A tryptophan, with its broad, flat ring, is the most distinctive residue of this site, and the target's strands carry several among tyrosines and charged side chains. The target is a YwqK family antitoxin from a Hydrogenedentes bacterium, possibly just one domain of it, and the binder is an antibody Fv. Nothing here comes from a binding experiment: every structure and outcome is computed.

Target sequence: MAAKKSKPAPFVKYHRDGTVWAKGQTVDGAPVGYWEWFRKDGVIMRSGYFDENGAQTGEWTTYNRNGDVYKVTSVKSKPPRPKRK

Starting Fv: VH: QVQLVQSGAEVKKPGSSVKVSCKASGGKSGALAVSWVRQAPGQGLEWMGWIDLLEDTINYAQKFQGRVIITADESSNTAYMELNSLKSEDTAVYYCAKLERLPIDAFSEHSPYVMDIWGQGTMVTVSS VL: DIVLTQTPLSLPVSLGDQASISCRSSQSVLSSNGDSLLHWYLQKPGQSPKLLIYKASDRASGVPDRFSGSGSGTDFTLKISRVEAEDLGVYFCSQSTHDYPITFGAGTKLELK

Numbering runs sequentially along each chain rather than following an antibody scheme. The starting Fv, which has no reliable modelled position on the target, is the initial running best.

The first candidate is light-chain Ser32→Thr in CDR-L1, where the serine has no assignable partner. The mutation is predicted to be tolerated. The added methyl group leaves the docking just as uncertain, and the running best stays.

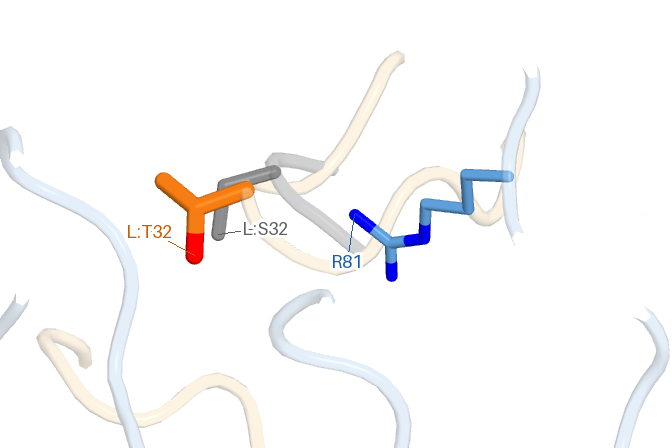
Light-chain Ser32→Thr with target Arg81, showing the old side chain in gray, the new one in orange and target residues in blue. Throughout, dashed lines are the polar contacts of just the one model drawn; some don't hold up in repeat predictions, and the text doesn't count them.

Heavy-chain Leu54→Met changes a CDR-H2 residue that also lacks defined contacts. The predicted effect is neutral. Exchanging one hydrophobic side chain for a more flexible one does not settle the pose, so leucine remains.

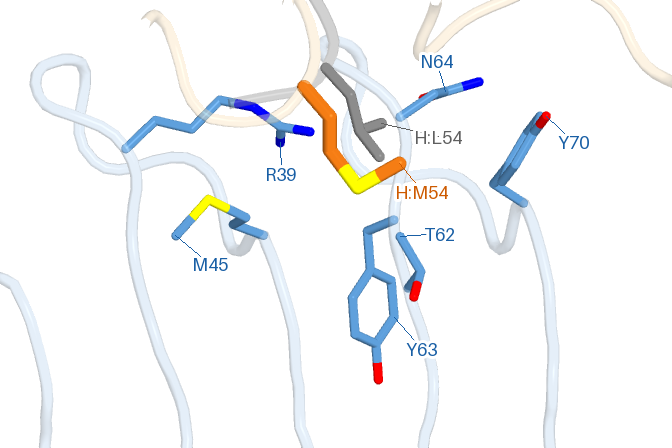
Heavy-chain Leu54→Met with target Arg39, Met45, Thr62, Tyr63, Asn64 and Tyr70.

In CDR-H3, heavy-chain Ala106→Tyr replaces an alanine with no established partner. This too is predicted to be tolerated, and it is not kept. With the Fv still unplaced, the result says little about whether a ring fits here.

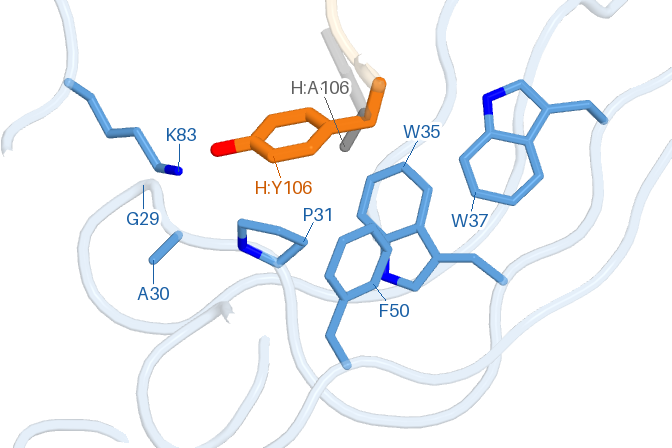
Heavy-chain Ala106→Tyr with target residues including Pro31, Trp35, Trp37 and Phe50.

Heavy-chain Pro103→Phe alters the same loop, again at a residue without known contacts. It is predicted to stabilize the complex greatly and becomes the running best. A defined pose appears, yet Phe103 only grazes target Gln56, so its own contacts cannot explain the gain. Removing proline's backbone restraint may let neighboring residues lie against the target.

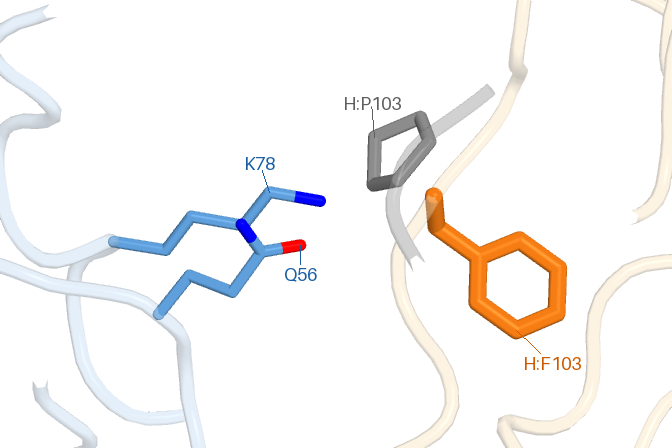
Heavy-chain Pro103→Phe with target Gln56 and Lys78.

Next is heavy-chain Ile104→Pro. In the Phe103 design, the isoleucine rests against target Trp37, Arg46, Gln56 and Trp60, and its backbone hydrogen-bonds to Gln56. The mutation is predicted to be damaging. Proline keeps that bond but stops packing against Trp37 and Gln56. Heavy-chain Phe103 gains some packing, while Phe107 loses target Trp35 and Glu109 its hydrogen bond to target His15. Proline probably fills the pocket less well and distorts the loop.

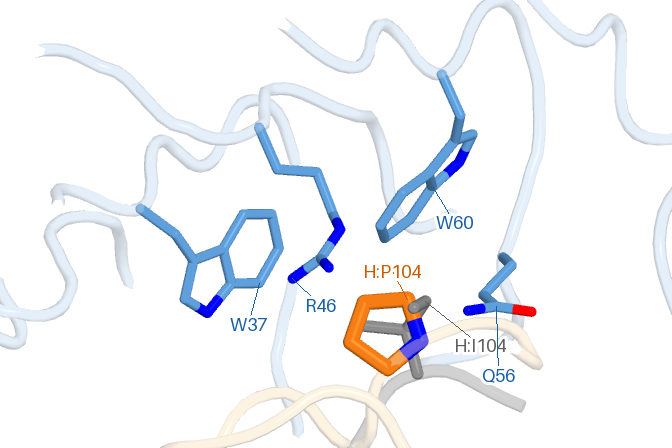
Heavy-chain Ile104→Pro with target Trp37, Arg46, Gln56 and Trp60.

Heavy-chain Ile104→Arg + Ser108→Thr changes that same isoleucine along with a serine that brushes target Lys13 and Trp21. The pair is predicted to destabilize the complex severely. Arg104 retains Trp37 and the backbone bond to Gln56, but loses the remaining packing and brings a positive charge close to target Arg46. Thr108 just skims Trp21. Repulsion and lost packing are plausible causes, though the two mutations cannot be separated.

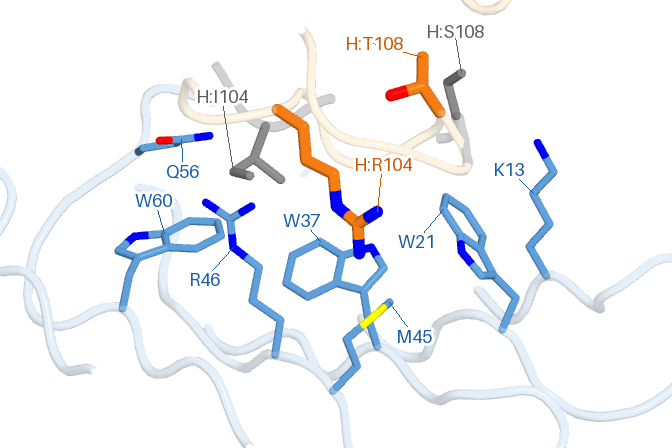
Heavy-chain Ile104→Arg + Ser108→Thr with target residues including Trp21, Trp37, Arg46 and Trp60.

Heavy-chain Phe107→Val replaces a ring that lies against target Phe11, Thr26, Pro31 and Trp35, with a backbone hydrogen bond to Lys13. The prediction is highly damaging. The Fv no longer docks reliably, which suggests that hydrophobicity is not enough without the ring's reach and flat surface.

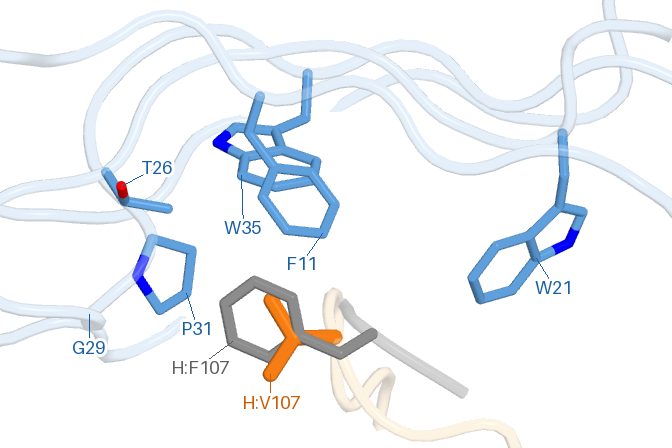
Heavy-chain Phe107→Val with target Phe11, Trp21, Thr26, Gly29, Pro31 and Trp35.

Heavy-chain Phe107→Glu puts an acid in place of that same packed ring. It is predicted to destabilize the complex. Glu107 makes only glancing contact with target Trp21, and the pose shifts: heavy-chain Ala106 now packs against target Trp37 and Trp60, while Ile104 loses its packing on Trp37 and Gln56. A carboxylate presumably suits the largely nonpolar patch poorly. The alternative pose may be why it costs less than valine.

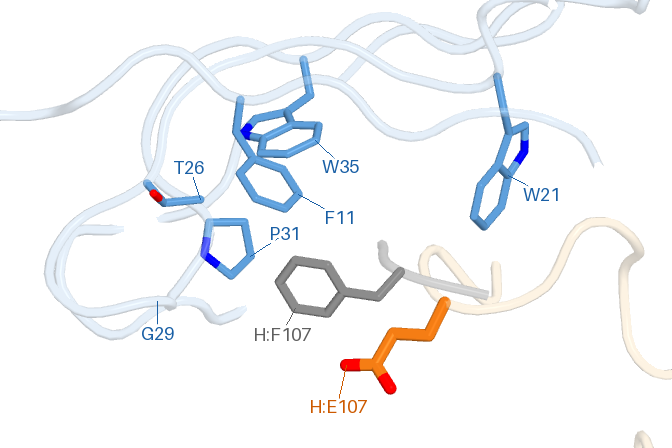
Heavy-chain Phe107→Glu with target Phe11, Trp21, Thr26, Gly29, Pro31 and Trp35.

With heavy-chain Ile104→Asp, the residue nestled against target Trp37, Arg46, Gln56 and Trp60 becomes short and acidic. This is predicted to be very damaging. Only a faint contact with Gln56 survives, and no salt bridge forms with Arg46. Together with proline and arginine, this points to a pocket that prefers a well-fitting hydrophobic side chain to either charge.

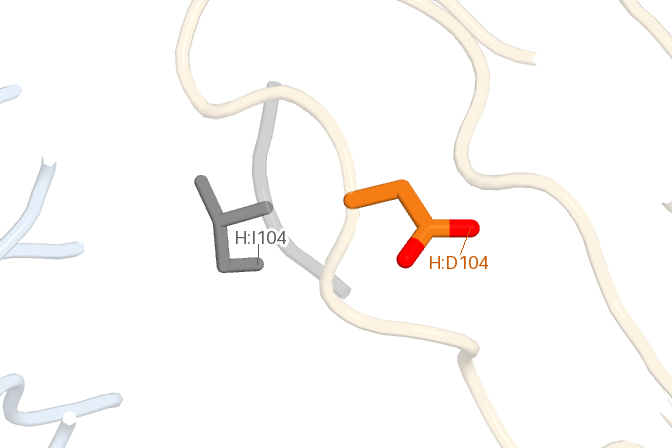
Heavy-chain Ile104→Asp, with the old binder laid onto the new pose and no target residue close enough to draw.

Heavy-chain Phe107→Gly removes the side chain covering target Phe11, Thr26, Pro31 and Trp35. Strong destabilization of the complex is predicted. The defined pose disappears, as it does with valine. Glycine may also loosen the loop, but the missing ring is what all three replacements share.

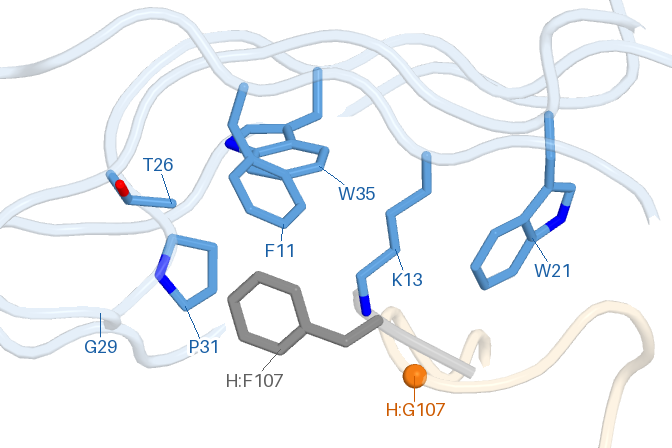
Heavy-chain Phe107→Gly with target residues including Phe11, Lys13, Pro31 and Trp35.

The next candidate is heavy-chain Ala106→Tyr + Ser108→Thr. In the running best, the alanine fits against target Pro31, Trp35 and Phe50 and makes a backbone hydrogen bond to Trp37, while the serine lightly touches Lys13 and Trp21. The combination is predicted to be severely damaging. No dependable pose remains. Tyrosine may overcrowd the alanine's space, a cost that could not show before the Fv was docked. However, Thr108 appears in both unfavorable pairs and may contribute.

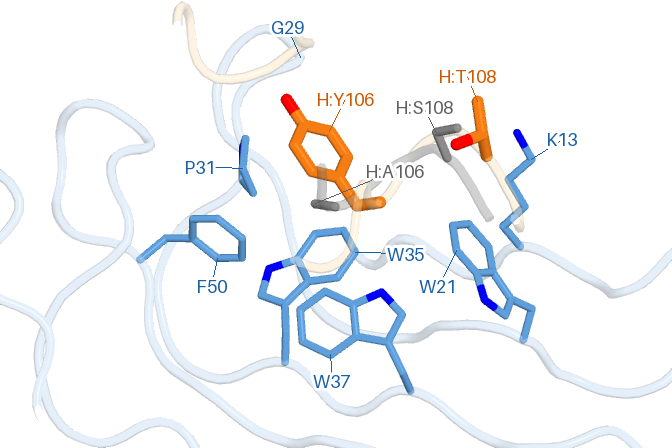
Heavy-chain Ala106→Tyr + Ser108→Thr with target residues including Trp21, Pro31, Trp35, Trp37 and Phe50.

Back in CDR-H2, heavy-chain Leu53→Thr changes a residue whose backbone hydrogen-bonds to target Arg65. It is predicted to be advantageous and joins Phe103 in the running best. Threonine makes the same bond and nothing new, so the contacts leave the gain unexplained.

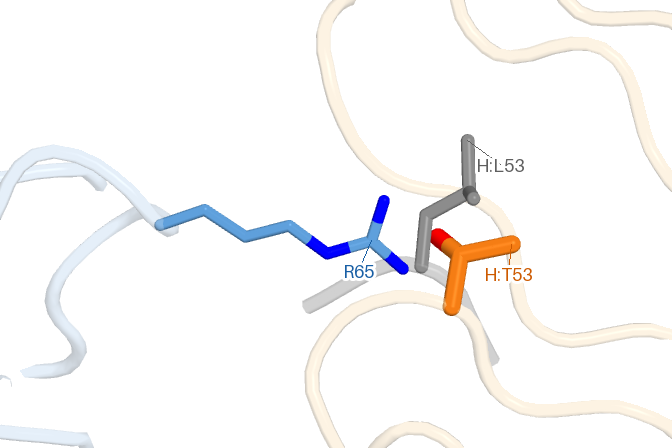
Heavy-chain Leu53→Thr with target Arg65.

Heavy-chain Asp56→Glu + Glu109→Tyr involves both CDR-H2 and CDR-H3. Asp56 forms a salt bridge with target Arg65, while Glu109 hydrogen-bonds to target His15 and packs against Trp21. Together the mutations are predicted to stabilize the complex, and both are carried forward. The longer Glu56 bridges to Arg39 as well as Arg65, and packs against the latter. Tyr109 gives up His15 but lies against Lys13, Tyr14 and Trp21, hydrogen-bonding to the Tyr14 backbone. Heavy-chain Leu54 also gains packing on target Asn64. Better charge pairing and broader aromatic contact could both help, and neither is tested alone.

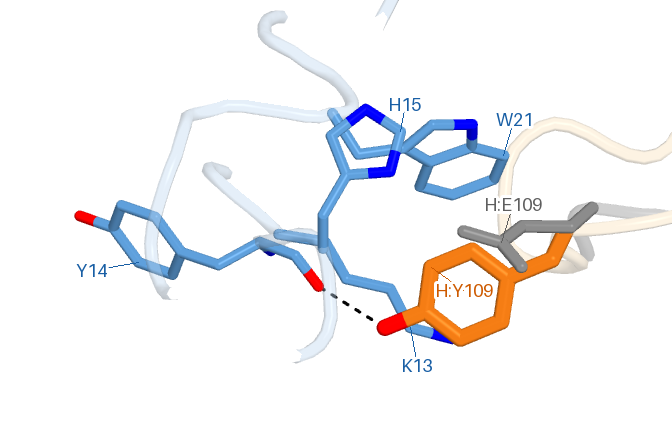
Heavy-chain Glu109→Tyr with target Lys13, Tyr14, His15 and Trp21.

Heavy-chain Lys28→Ile + Glu56→Asp follows. Lys28, in CDR-H1, packs against target Tyr70 and hydrogen-bonds with it, including through the backbone, and Glu56 pairs with target Arg39 and Arg65. This candidate is predicted to destabilize the complex substantially. Ile28 has no lasting contact, and heavy-chain Ser29 loses its own backbone bond to Tyr70. Asp56 keeps only the Arg65 bridge. Since an earlier running best also has Asp56, the loss at Tyr70 may matter more, but that is an inference.

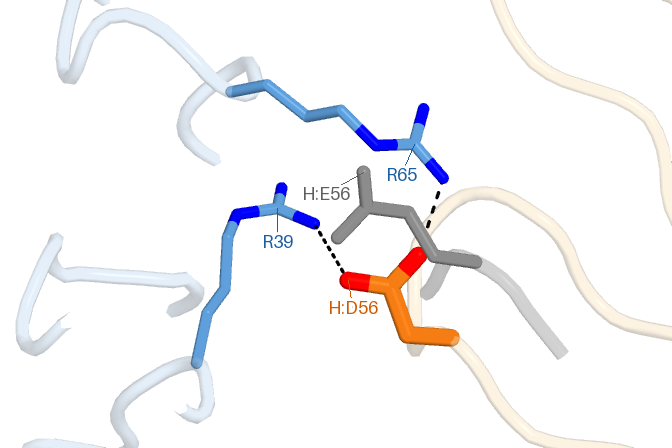
Heavy-chain Glu56→Asp with target Arg39 and Arg65.

Heavy-chain Ser108→Arg enlarges a residue that now only skirts target Trp21. The mutation is predicted to be tolerated, and the running best is unchanged. Arginine makes the same marginal contact, probably because its side chain points mostly into solvent.

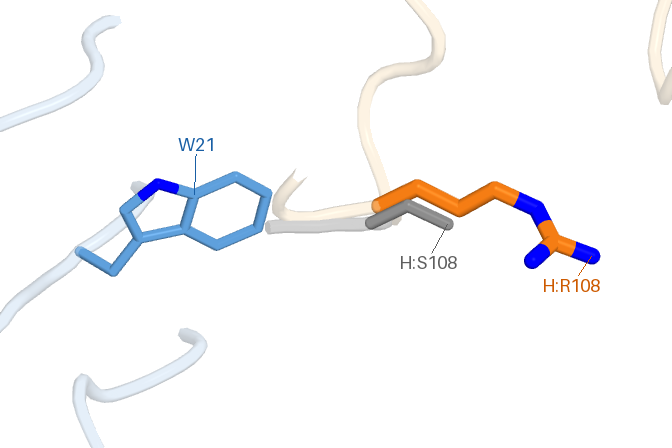
Heavy-chain Ser108→Arg with target Trp21.

The best design overall carries heavy-chain Leu53→Thr + Asp56→Glu + Pro103→Phe + Glu109→Tyr, with the light chain unchanged. It is predicted to be far more favorable than the starting Fv and has a well-defined modelled interface.

Final Fv: VH: QVQLVQSGAEVKKPGSSVKVSCKASGGKSGALAVSWVRQAPGQGLEWMGWIDTLEETINYAQKFQGRVIITADESSNTAYMELNSLKSEDTAVYYCAKLERLFIDAFSYHSPYVMDIWGQGTMVTVSS VL: DIVLTQTPLSLPVSLGDQASISCRSSQSVLSSNGDSLLHWYLQKPGQSPKLLIYKASDRASGVPDRFSGSGSGTDFTLKISRVEAEDLGVYFCSQSTHDYPITFGAGTKLELK

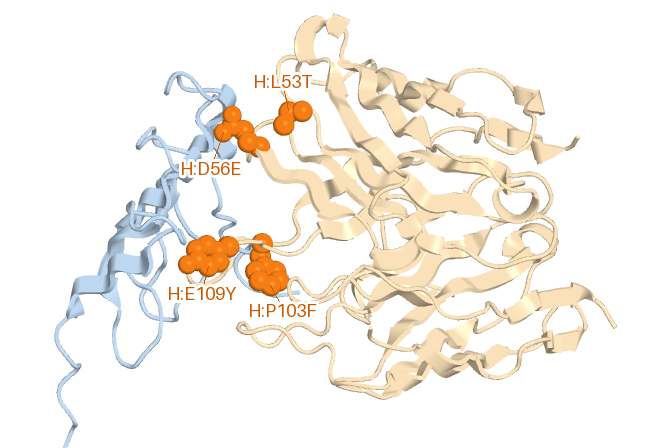
The final complex, with the target in pale blue, the binder in pale orange and side chains that differ from the start as orange spheres.

Against this target, the predictions favor a heavy-chain CDR-H3 that lays nonpolar side chains on the aromatic strands while making backbone hydrogen bonds to them. The best-supported anchors are heavy-chain Ile104, against target Trp37 and Trp60, and Phe107, against target Phe11, Pro31 and Trp35. Phenylalanine is preferred to proline at heavy-chain 103, perhaps for loop shape. Evidence from paired mutations supports a small residue at 106 and tyrosine at 109, while 108 accepts serine or arginine.

The target's arginines suit acidic partners. In the model, heavy-chain Glu55 pairs with target Arg46, Glu56 with Arg39 and Arg65, and framework Glu74 with Arg65. The predictions also favor threonine at heavy-chain 53 and keeping the hold of Lys28 and Ser29 on target Tyr70. They disfavor proline or charge at heavy-chain 104, a small or acidic residue at 107 and, less certainly, bulk at 106 or isoleucine at 28.